Scientist: The target is a nucleotide-binding universal stress UspA family protein from Actinophytocola.

Target sequence: MRDYEVGKDGLAVIVVGVDGTPRALHAAAWASGLARRERARLVFVYVEPITSPAYWSPFGMATAAEAANELVAELRRTVADYLGSMGVQWELVHHRGDPAHGLEKVAEELHADCIVVGRGGGGVAKFLINDARRPVVVVP

Starting nanobody, numbered sequentially along the chain: QVQLVESGGGLVRTGGSLRLSCAASGSISRMFSRKWYRQAPGLQREWIATIFLFMPSLYASSVEGRFTGSRENEETVYLYLNNLEPEDTAVYYCEVFSFSRGEAYWGQGTQVTVSS

Predicted starting complex, target first:
Amino acid sequence: MRDYEVGKDGLAVIVVGVDGTPRALHAAAWASGLARRERARLVFVYVEPITSPAYWSPFGMATAAEAANELVAELRRTVADYLGSMGVQWELVHHRGDPAHGLEKVAEELHADCIVVGRGGGGVAKFLINDARRPVVVVP
Amino acid sequence: QVQLVESGGGLVRTGGSLRLSCAASGSISRMFSRKWYRQAPGLQREWIATIFLFMPSLYASSVEGRFTGSRENEETVYLYLNNLEPEDTAVYYCEVFSFSRGEAYWGQGTQVTVSS
Repeated sequence: MRDYEVGKDGLAVIVVGVDGTPRALHAAAWASGLARRERARLVFVYVEPITSPAYWSPFGMATAAEAANELVAELRRTVADYLGSMGVQWELVHHRGDPAHGLEKVAEELHADCIVVGRGGGGVAKFLINDARRPVVVVP
Repeated sequence: QVQLVESGGGLVRTGGSLRLSCAASGSISRMFSRKWYRQAPGLQREWIATIFLFMPSLYASSVEGRFTGSRENEETVYLYLNNLEPEDTAVYYCEVFSFSRGEAYWGQGTQVTVSS
């Protein structure tokens, strides 16, 4: 009898949404622990919210894009330090678009087994739960 | 202007405790983490802790369970040194990486001396 649950049918790809807020970083730490235990690949996804009002003017667009690049750089270093020698395979994806739709789109492209998000404003968790095609974990 | 200042060192007896401070100003005060290092005479600088703003902190095995970090506010991180031993005698440094400058900032250090 073949046992598909032992190390073969667990989580392989976990997507976690990050935006630099306290709750998103807390969720990222939680997802890191899960990925280590499951031996899953952990993909951090930052969706630059180019659909927001900040992008509606030339000055706002330039300022917001610069801030987004700096945030991504800081997220990447923070995650690298946190995961250090944990042995977790990870990467950070910088996607541009609407945060909720963008996160689902990236998760679909990666064939993610689940999406992890923090409980935050803006309705990302609510959107994902309502339209989810995969498990969603909301970390408080 | 960007500044990073350690303080709180001093002379204590074995078994004693100290609270070190790392105060950062300017653009570096909002970075997600600060690292603590120490350097004993004649030895290389040793990483001892990474204090994350919103995530569980990490500690070197040599200090885990005895040292605890916390974020007081945007500017100030503390490192609580408990159950100090003579081997903990060193200059303690705080480090922050600045993404706008692409480089690490170090304070001047604060001396911790543990006597028997």

Colleague: All structures and binding effects here are inferred by computation rather than observed.

Scientist: The first round puts tyrosine in place of the binder's Phe52, a CDR2 residue resting against the target's Thr78, Asp81 and Tyr82. Does that compromise recognition?

Colleague: Yes, predicted recognition is badly compromised, and no reliable binding mode emerges. Tyrosine adds only a hydroxyl, so the site may lack room for it or a partner to hydrogen-bond with.

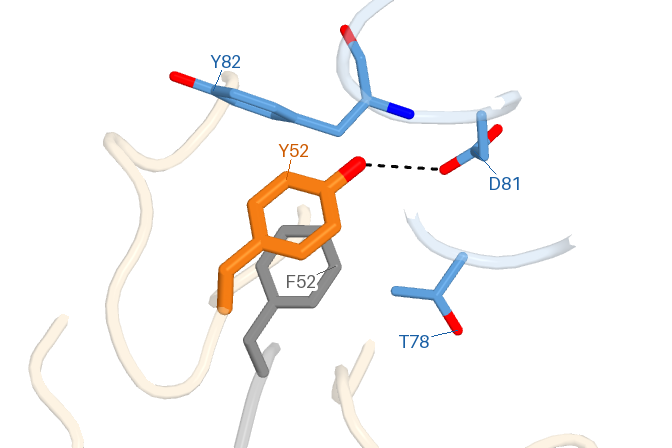
Tyrosine in place of Phe52 near target Thr78, Asp81 and Tyr82, with the old side chain gray, the new one orange and target residues blue. Throughout, dashed lines are the polar contacts of just the one model drawn; some don't hold up in repeat predictions, and the text doesn't count them.

Scientist: Next come leucine in place of Phe52 and methionines in place of Phe54 and Pro56. Phe54 touches the target's Pro22 and Leu25, and Pro56 its Tyr82. Is the interaction likely to be reinforced?

Colleague: No, it is likely to be severely undermined. The nanobody has no dependable placement, and with these CDR2 substitutions arriving together, none can be singled out.

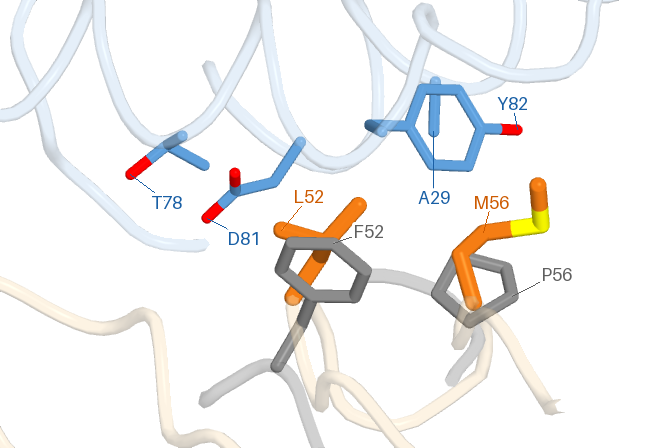
Leucine at 52 and methionine at 56, with target Ala29, Thr78, Asp81 and Tyr82.

Scientist: With only leucine in place of Pro56, the neighbour of target Tyr82, can the variant out-bind the incumbent?

Colleague: No, it is predicted to fall far short, with no convincing complex. Proline restricts the backbone and may hold CDR2 in a shape that leucine cannot maintain.

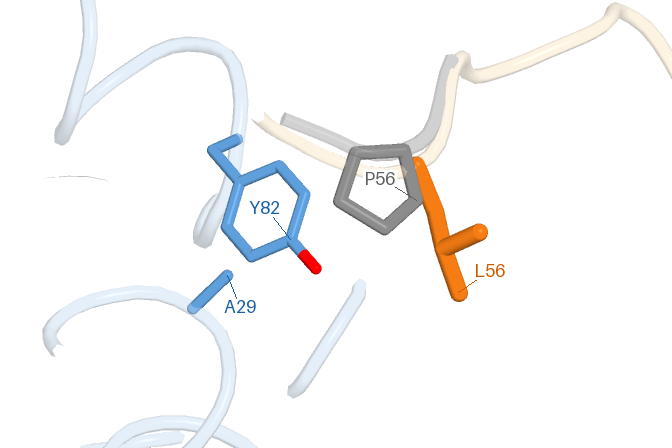
Leucine in place of Pro56, with target Ala29 and Tyr82.

Scientist: In CDR1, Phe32 touches the target's Gly20, Leu25, Leu71, Glu74, Leu75 and Thr78, and makes a backbone hydrogen bond with Glu74. Is isoleucine in its place favourable or unfavourable?

Colleague: Strongly unfavourable in the prediction, which finds no trustworthy docking arrangement. Isoleucine is still hydrophobic, so its shape may be the difficulty.

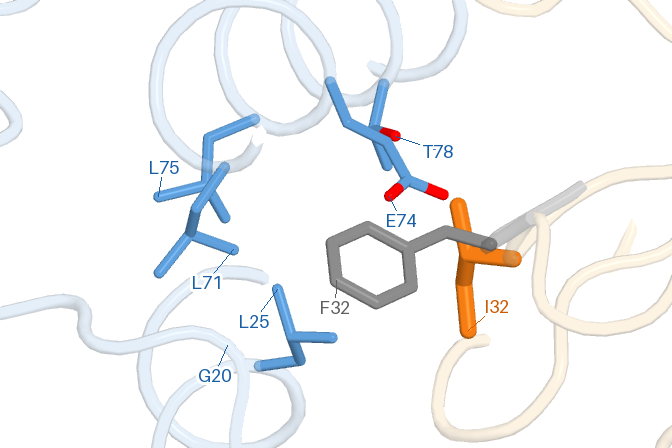
Isoleucine in place of Phe32, laid onto the earlier design's pose, with target Gly20, Leu25, Leu71, Glu74, Leu75 and Thr78.

Scientist: Does leucine in place of that same Phe32 compromise recognition?

Colleague: No, predicted recognition improves, and this becomes the incumbent. Leu32 touches a smaller patch, the target's Leu25 and Glu74, and keeps the backbone hydrogen bond. Fit seems to matter more than size. Isoleucine branches right beside the backbone, whereas leucine, like phenylalanine, branches one carbon further out, which may suit this spot.

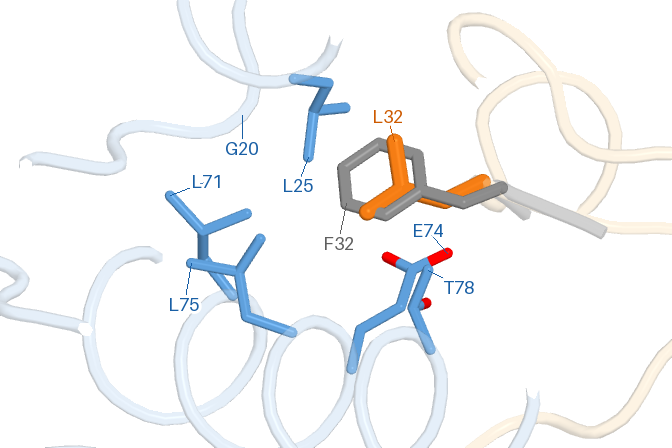
Leucine in place of Phe32, with target Gly20, Leu25, Leu71, Glu74, Leu75 and Thr78.

Scientist: Now take isoleucine in place of Leu32, with leucine in place of Phe97 and valine in place of Phe99 in CDR3. Both rings touch target Arg77, and Phe99 also meets Ala73 and Glu74. Is the interaction likely to be reinforced?

Colleague: No, it is likely to be greatly weakened, and no credible complex forms. Isoleucine at 32 has already done that alone, so this says little about the CDR3 substitutions.

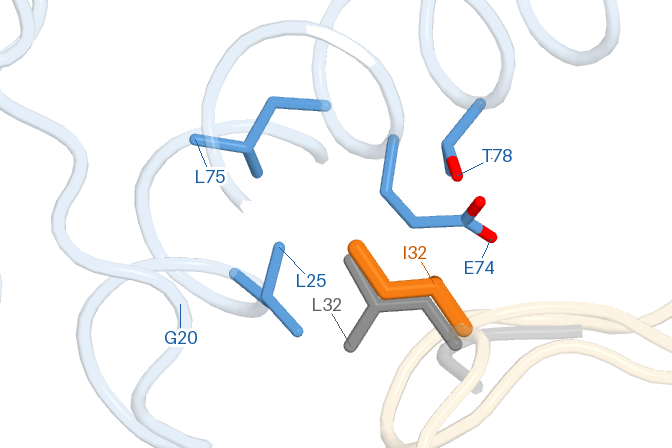
Isoleucine in place of Leu32, with target Gly20, Leu25, Glu74, Leu75 and Thr78.

Scientist: Can valine in place of Phe99 alone, at that site by target Ala73, Glu74 and Arg77, out-bind the incumbent?

Colleague: Yes, it is predicted to, and it is carried forward alongside Leu32. Val99 keeps Ala73 and Glu74 but loses Arg77 in this model. A compact side chain may sit more comfortably on that helix face, though the contacts alone don't explain the gain.

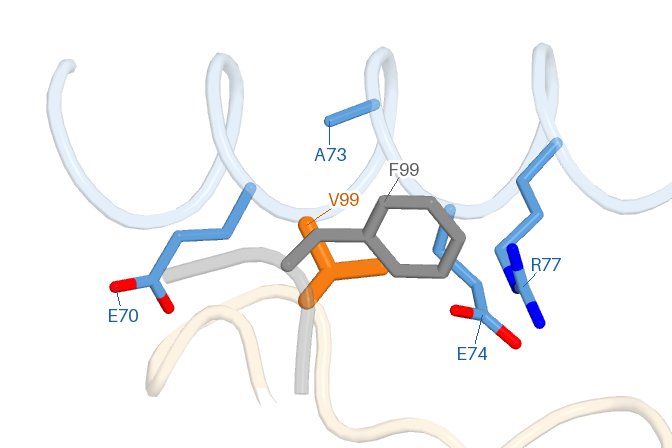
Valine in place of Phe99, with target Glu70, Ala73, Glu74 and Arg77.

Scientist: The next round has glycine in place of Phe54, lysine in place of Leu58 and tyrosine in place of Phe97. The old residues touch the target's Pro22 and Leu25, its Tyr82, and its Arg77, respectively. Favourable or unfavourable?

Colleague: Favourable, by prediction, and all three join the incumbent. Gly54 forms a backbone-to-backbone hydrogen bond with target His26, while binder Leu53 takes over against Pro22 and Leu25. Lys58 still lies against Tyr82 and hydrogen-bonds to the target backbone at Asp81 and Tyr82. Tyr97 stays on Arg77, and Leu32 reaches target Leu75.

Glycine may let the loop approach more closely, and lysine's amine suits exposed carbonyls near a helix end, but the credit can't be divided.

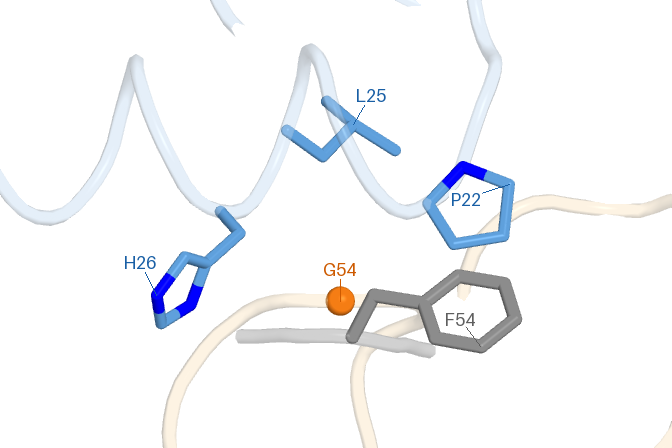
Glycine in place of Phe54, with target Pro22, Leu25 and His26.

Scientist: Consider tyrosine in place of Arg30 and arginines in place of Ser100 and Glu103. Only Ser100 has a persistent contact, with target Glu70. Does this compromise recognition?

Colleague: No, predicted recognition is essentially unaffected, so the incumbent stays. Tyr30 hydrogen-bonds to the backbone of target Ala67 and lies along Glu70, Leu71 and Glu74. Arg100 still touches Glu70, and Arg103 stays clear of the target. Val99, which reaches Arg77 in the current incumbent, loses that contact. Gains and losses might cancel.

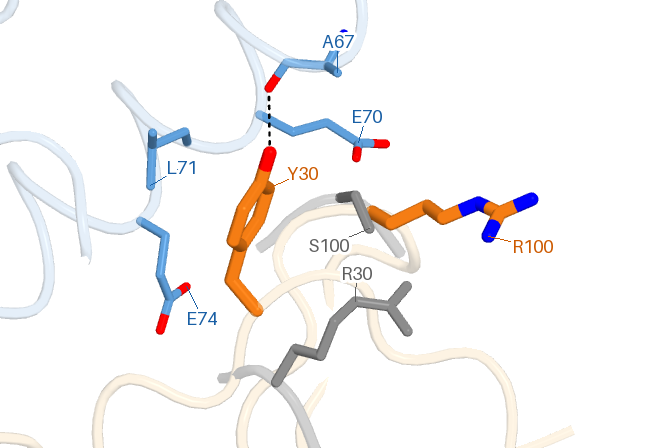
Tyrosine at 30 and arginine at 100, with target Ala67, Glu70, Leu71 and Glu74.

Scientist: Then there are isoleucine in place of Phe52, glycine in place of Pro56 and methionine in place of Tyr97. The first two old residues flank target Tyr82, and the last meets Arg77. Is reinforcement likely?

Colleague: No, the interaction is likely to be heavily undermined. Ile52 keeps the target's Thr78 and Tyr82 but loses Asp81, Gly56 makes no lasting contact, and Met97 stays on Arg77. Binder Met55 gains target Ala28, while Leu53 leaves Leu25. A looser CDR2 is a plausible cause, though nothing is isolated.

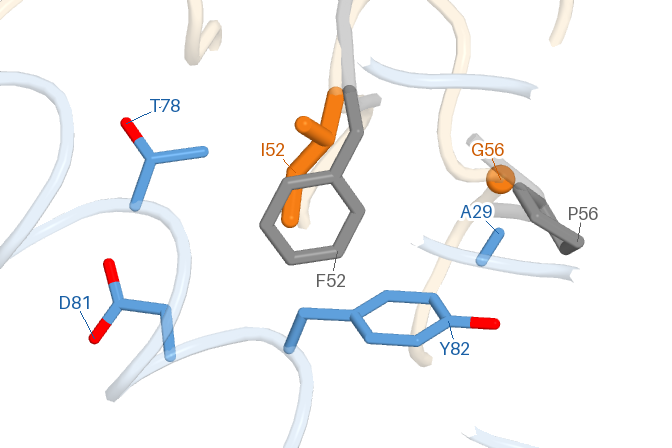
Isoleucine at 52 and glycine at 56, with target Ala29, Thr78, Asp81 and Tyr82.

Scientist: Can tyrosine alone in place of Arg30, which has no regular partner on the target, out-bind the incumbent?

Colleague: No, the prediction is about a tie, and Arg30 stays. Tyr30 again bonds to the target's Ala67 backbone and touches Glu70, Leu71 and Glu74. Why these added contacts bring no gain is unclear.

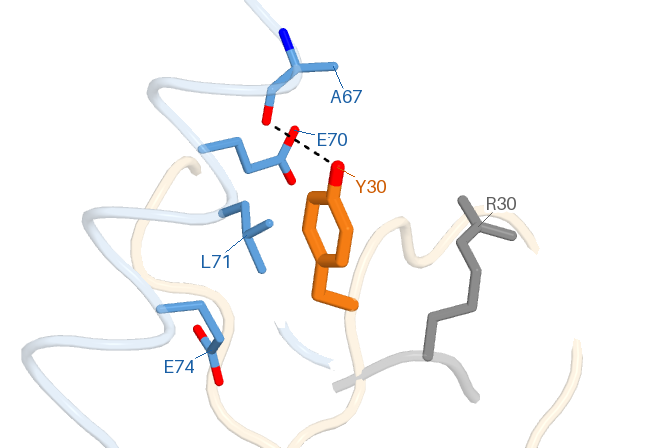
Tyrosine in place of Arg30, with target Ala67, Glu70, Leu71 and Glu74.

Scientist: Is lysine in place of Leu53, which covers target Pro22 and Leu25, favourable or unfavourable?

Colleague: Neither; it looks neutral in the prediction and isn't kept. Lys53 touches the same residues, probably through its hydrocarbon stem, with the charge left in solvent.

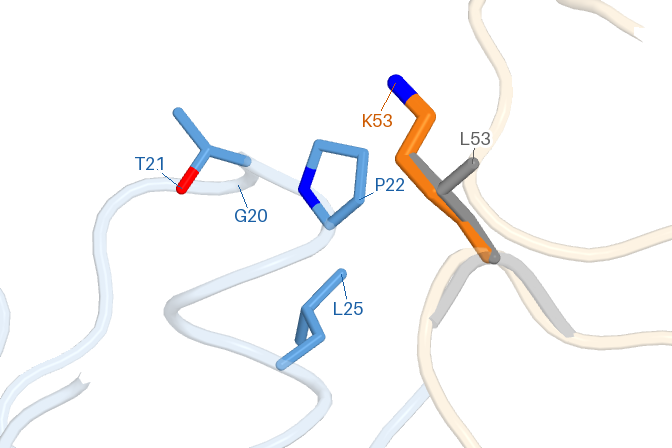
Lysine in place of Leu53, with target Gly20, Thr21, Pro22 and Leu25.

Scientist: Does leucine alone in place of Phe52, against target Thr78, Asp81 and Tyr82, compromise recognition?

Colleague: Yes, predicted recognition suffers greatly. Leu52 retains only Tyr82. The flat ring apparently spans this stretch of helix as leucine cannot, and the tyrosine result suggests the fit leaves little slack.

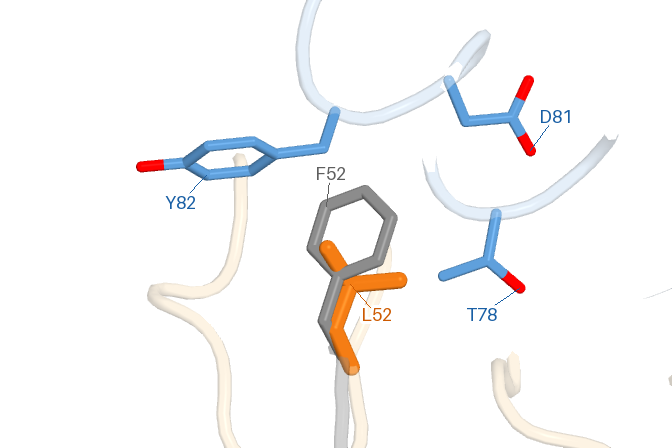
Leucine in place of Phe52, with target Thr78, Asp81 and Tyr82.

Scientist: Binder Lys35 forms a salt bridge with target Asp81 but sits near the like-charged Arg77. Is the interaction likely to be reinforced by tyrosine in its place, plus isoleucines in place of Phe52 and Leu53?

Colleague: No, it is likely to be much weaker. Tyr35 hydrogen-bonds to Arg77 and Asp81 and leans on Arg77, but the salt bridge is gone. On the target, Ile52 keeps only Tyr82 and Ile53 only Pro22. Binder Leu32 gains Gly20, while Lys58 loses its bond to the Asp81 backbone. Losing Phe52 could suffice, so Tyr35 can't be judged separately.

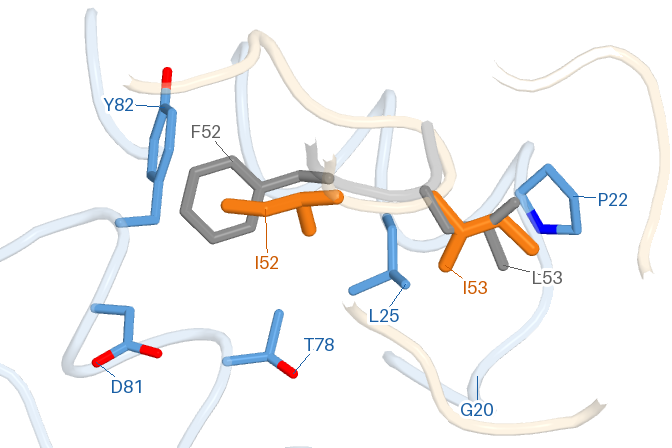
Isoleucines at 52 and 53, with target Gly20, Pro22, Leu25, Thr78, Asp81 and Tyr82.

Scientist: Take asparagine in place of Lys35, phenylalanine in place of Leu53 and aspartate in place of Met55, which nestles among target Leu25, Ala29 and Tyr82. Can that variant out-bind the incumbent?

Colleague: No, it is predicted to fall far short, without a reliable binding mode. Aspartate would put a charge in a hydrophobic patch, and asparagine cannot form the salt bridge, but the cause remains unresolved.

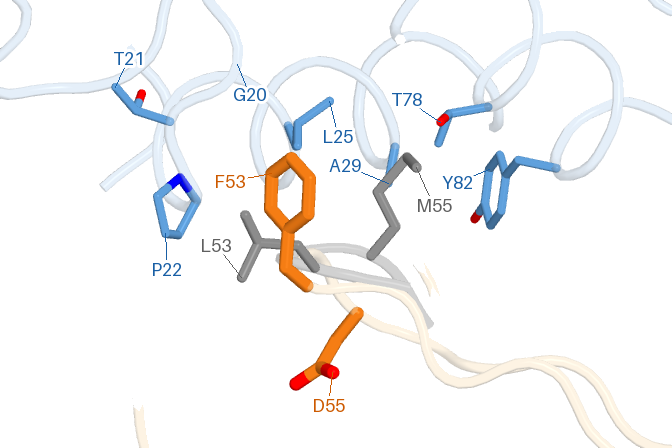
Phenylalanine at 53 and aspartate at 55, laid onto the earlier design's pose, with target Gly20, Thr21, Pro22, Leu25, Ala29, Thr78 and Tyr82.

Scientist: Which design comes out best overall?

Colleague: The one carrying Leu32, Gly54, Lys58, Tyr97 and Val99. It is predicted to bind far better than the start, with a confidently modelled interface.

Its sequence is: QVQLVESGGGLVRTGGSLRLSCAASGSISRMLSRKWYRQAPGLQREWIATIFLGMPSKYASSVEGRFTGSRENEETVYLYLNNLEPEDTAVYYCEVYSVSRGEAYWGQGTQVTVSS

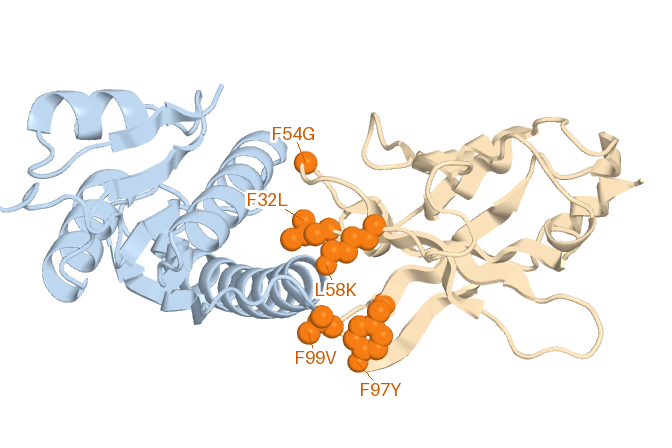
The whole final complex, with the target pale blue, the binder pale orange and side chains that differ from the start as orange spheres.

Scientist: What does this target want from a binder?

Colleague: The predictions favour closely fitted hydrophobic side chains on its helices. Binder position 32 does best with leucine, against target Leu25, Glu74, Leu75 and Thr78. Around target Tyr82, they favour phenylalanine at 52 and proline at 56, with Met55 also covering Leu25 and Ala29. A compact valine at 99 suits Ala73, Glu74 and Arg77.

Gly54, Lys58 and Tyr97 are favoured as a set, supplying hydrogen bonds to the target backbone and a ring against Arg77. Lys35 retains its salt bridge to Asp81, though its separate worth is untested. Position 53 accepts leucine or lysine, and tyrosine at 30 adds contacts without predicted benefit.

The predictions argue against isoleucine at 32, replacing Phe52 or Pro56 and, less certainly, a charge at 55.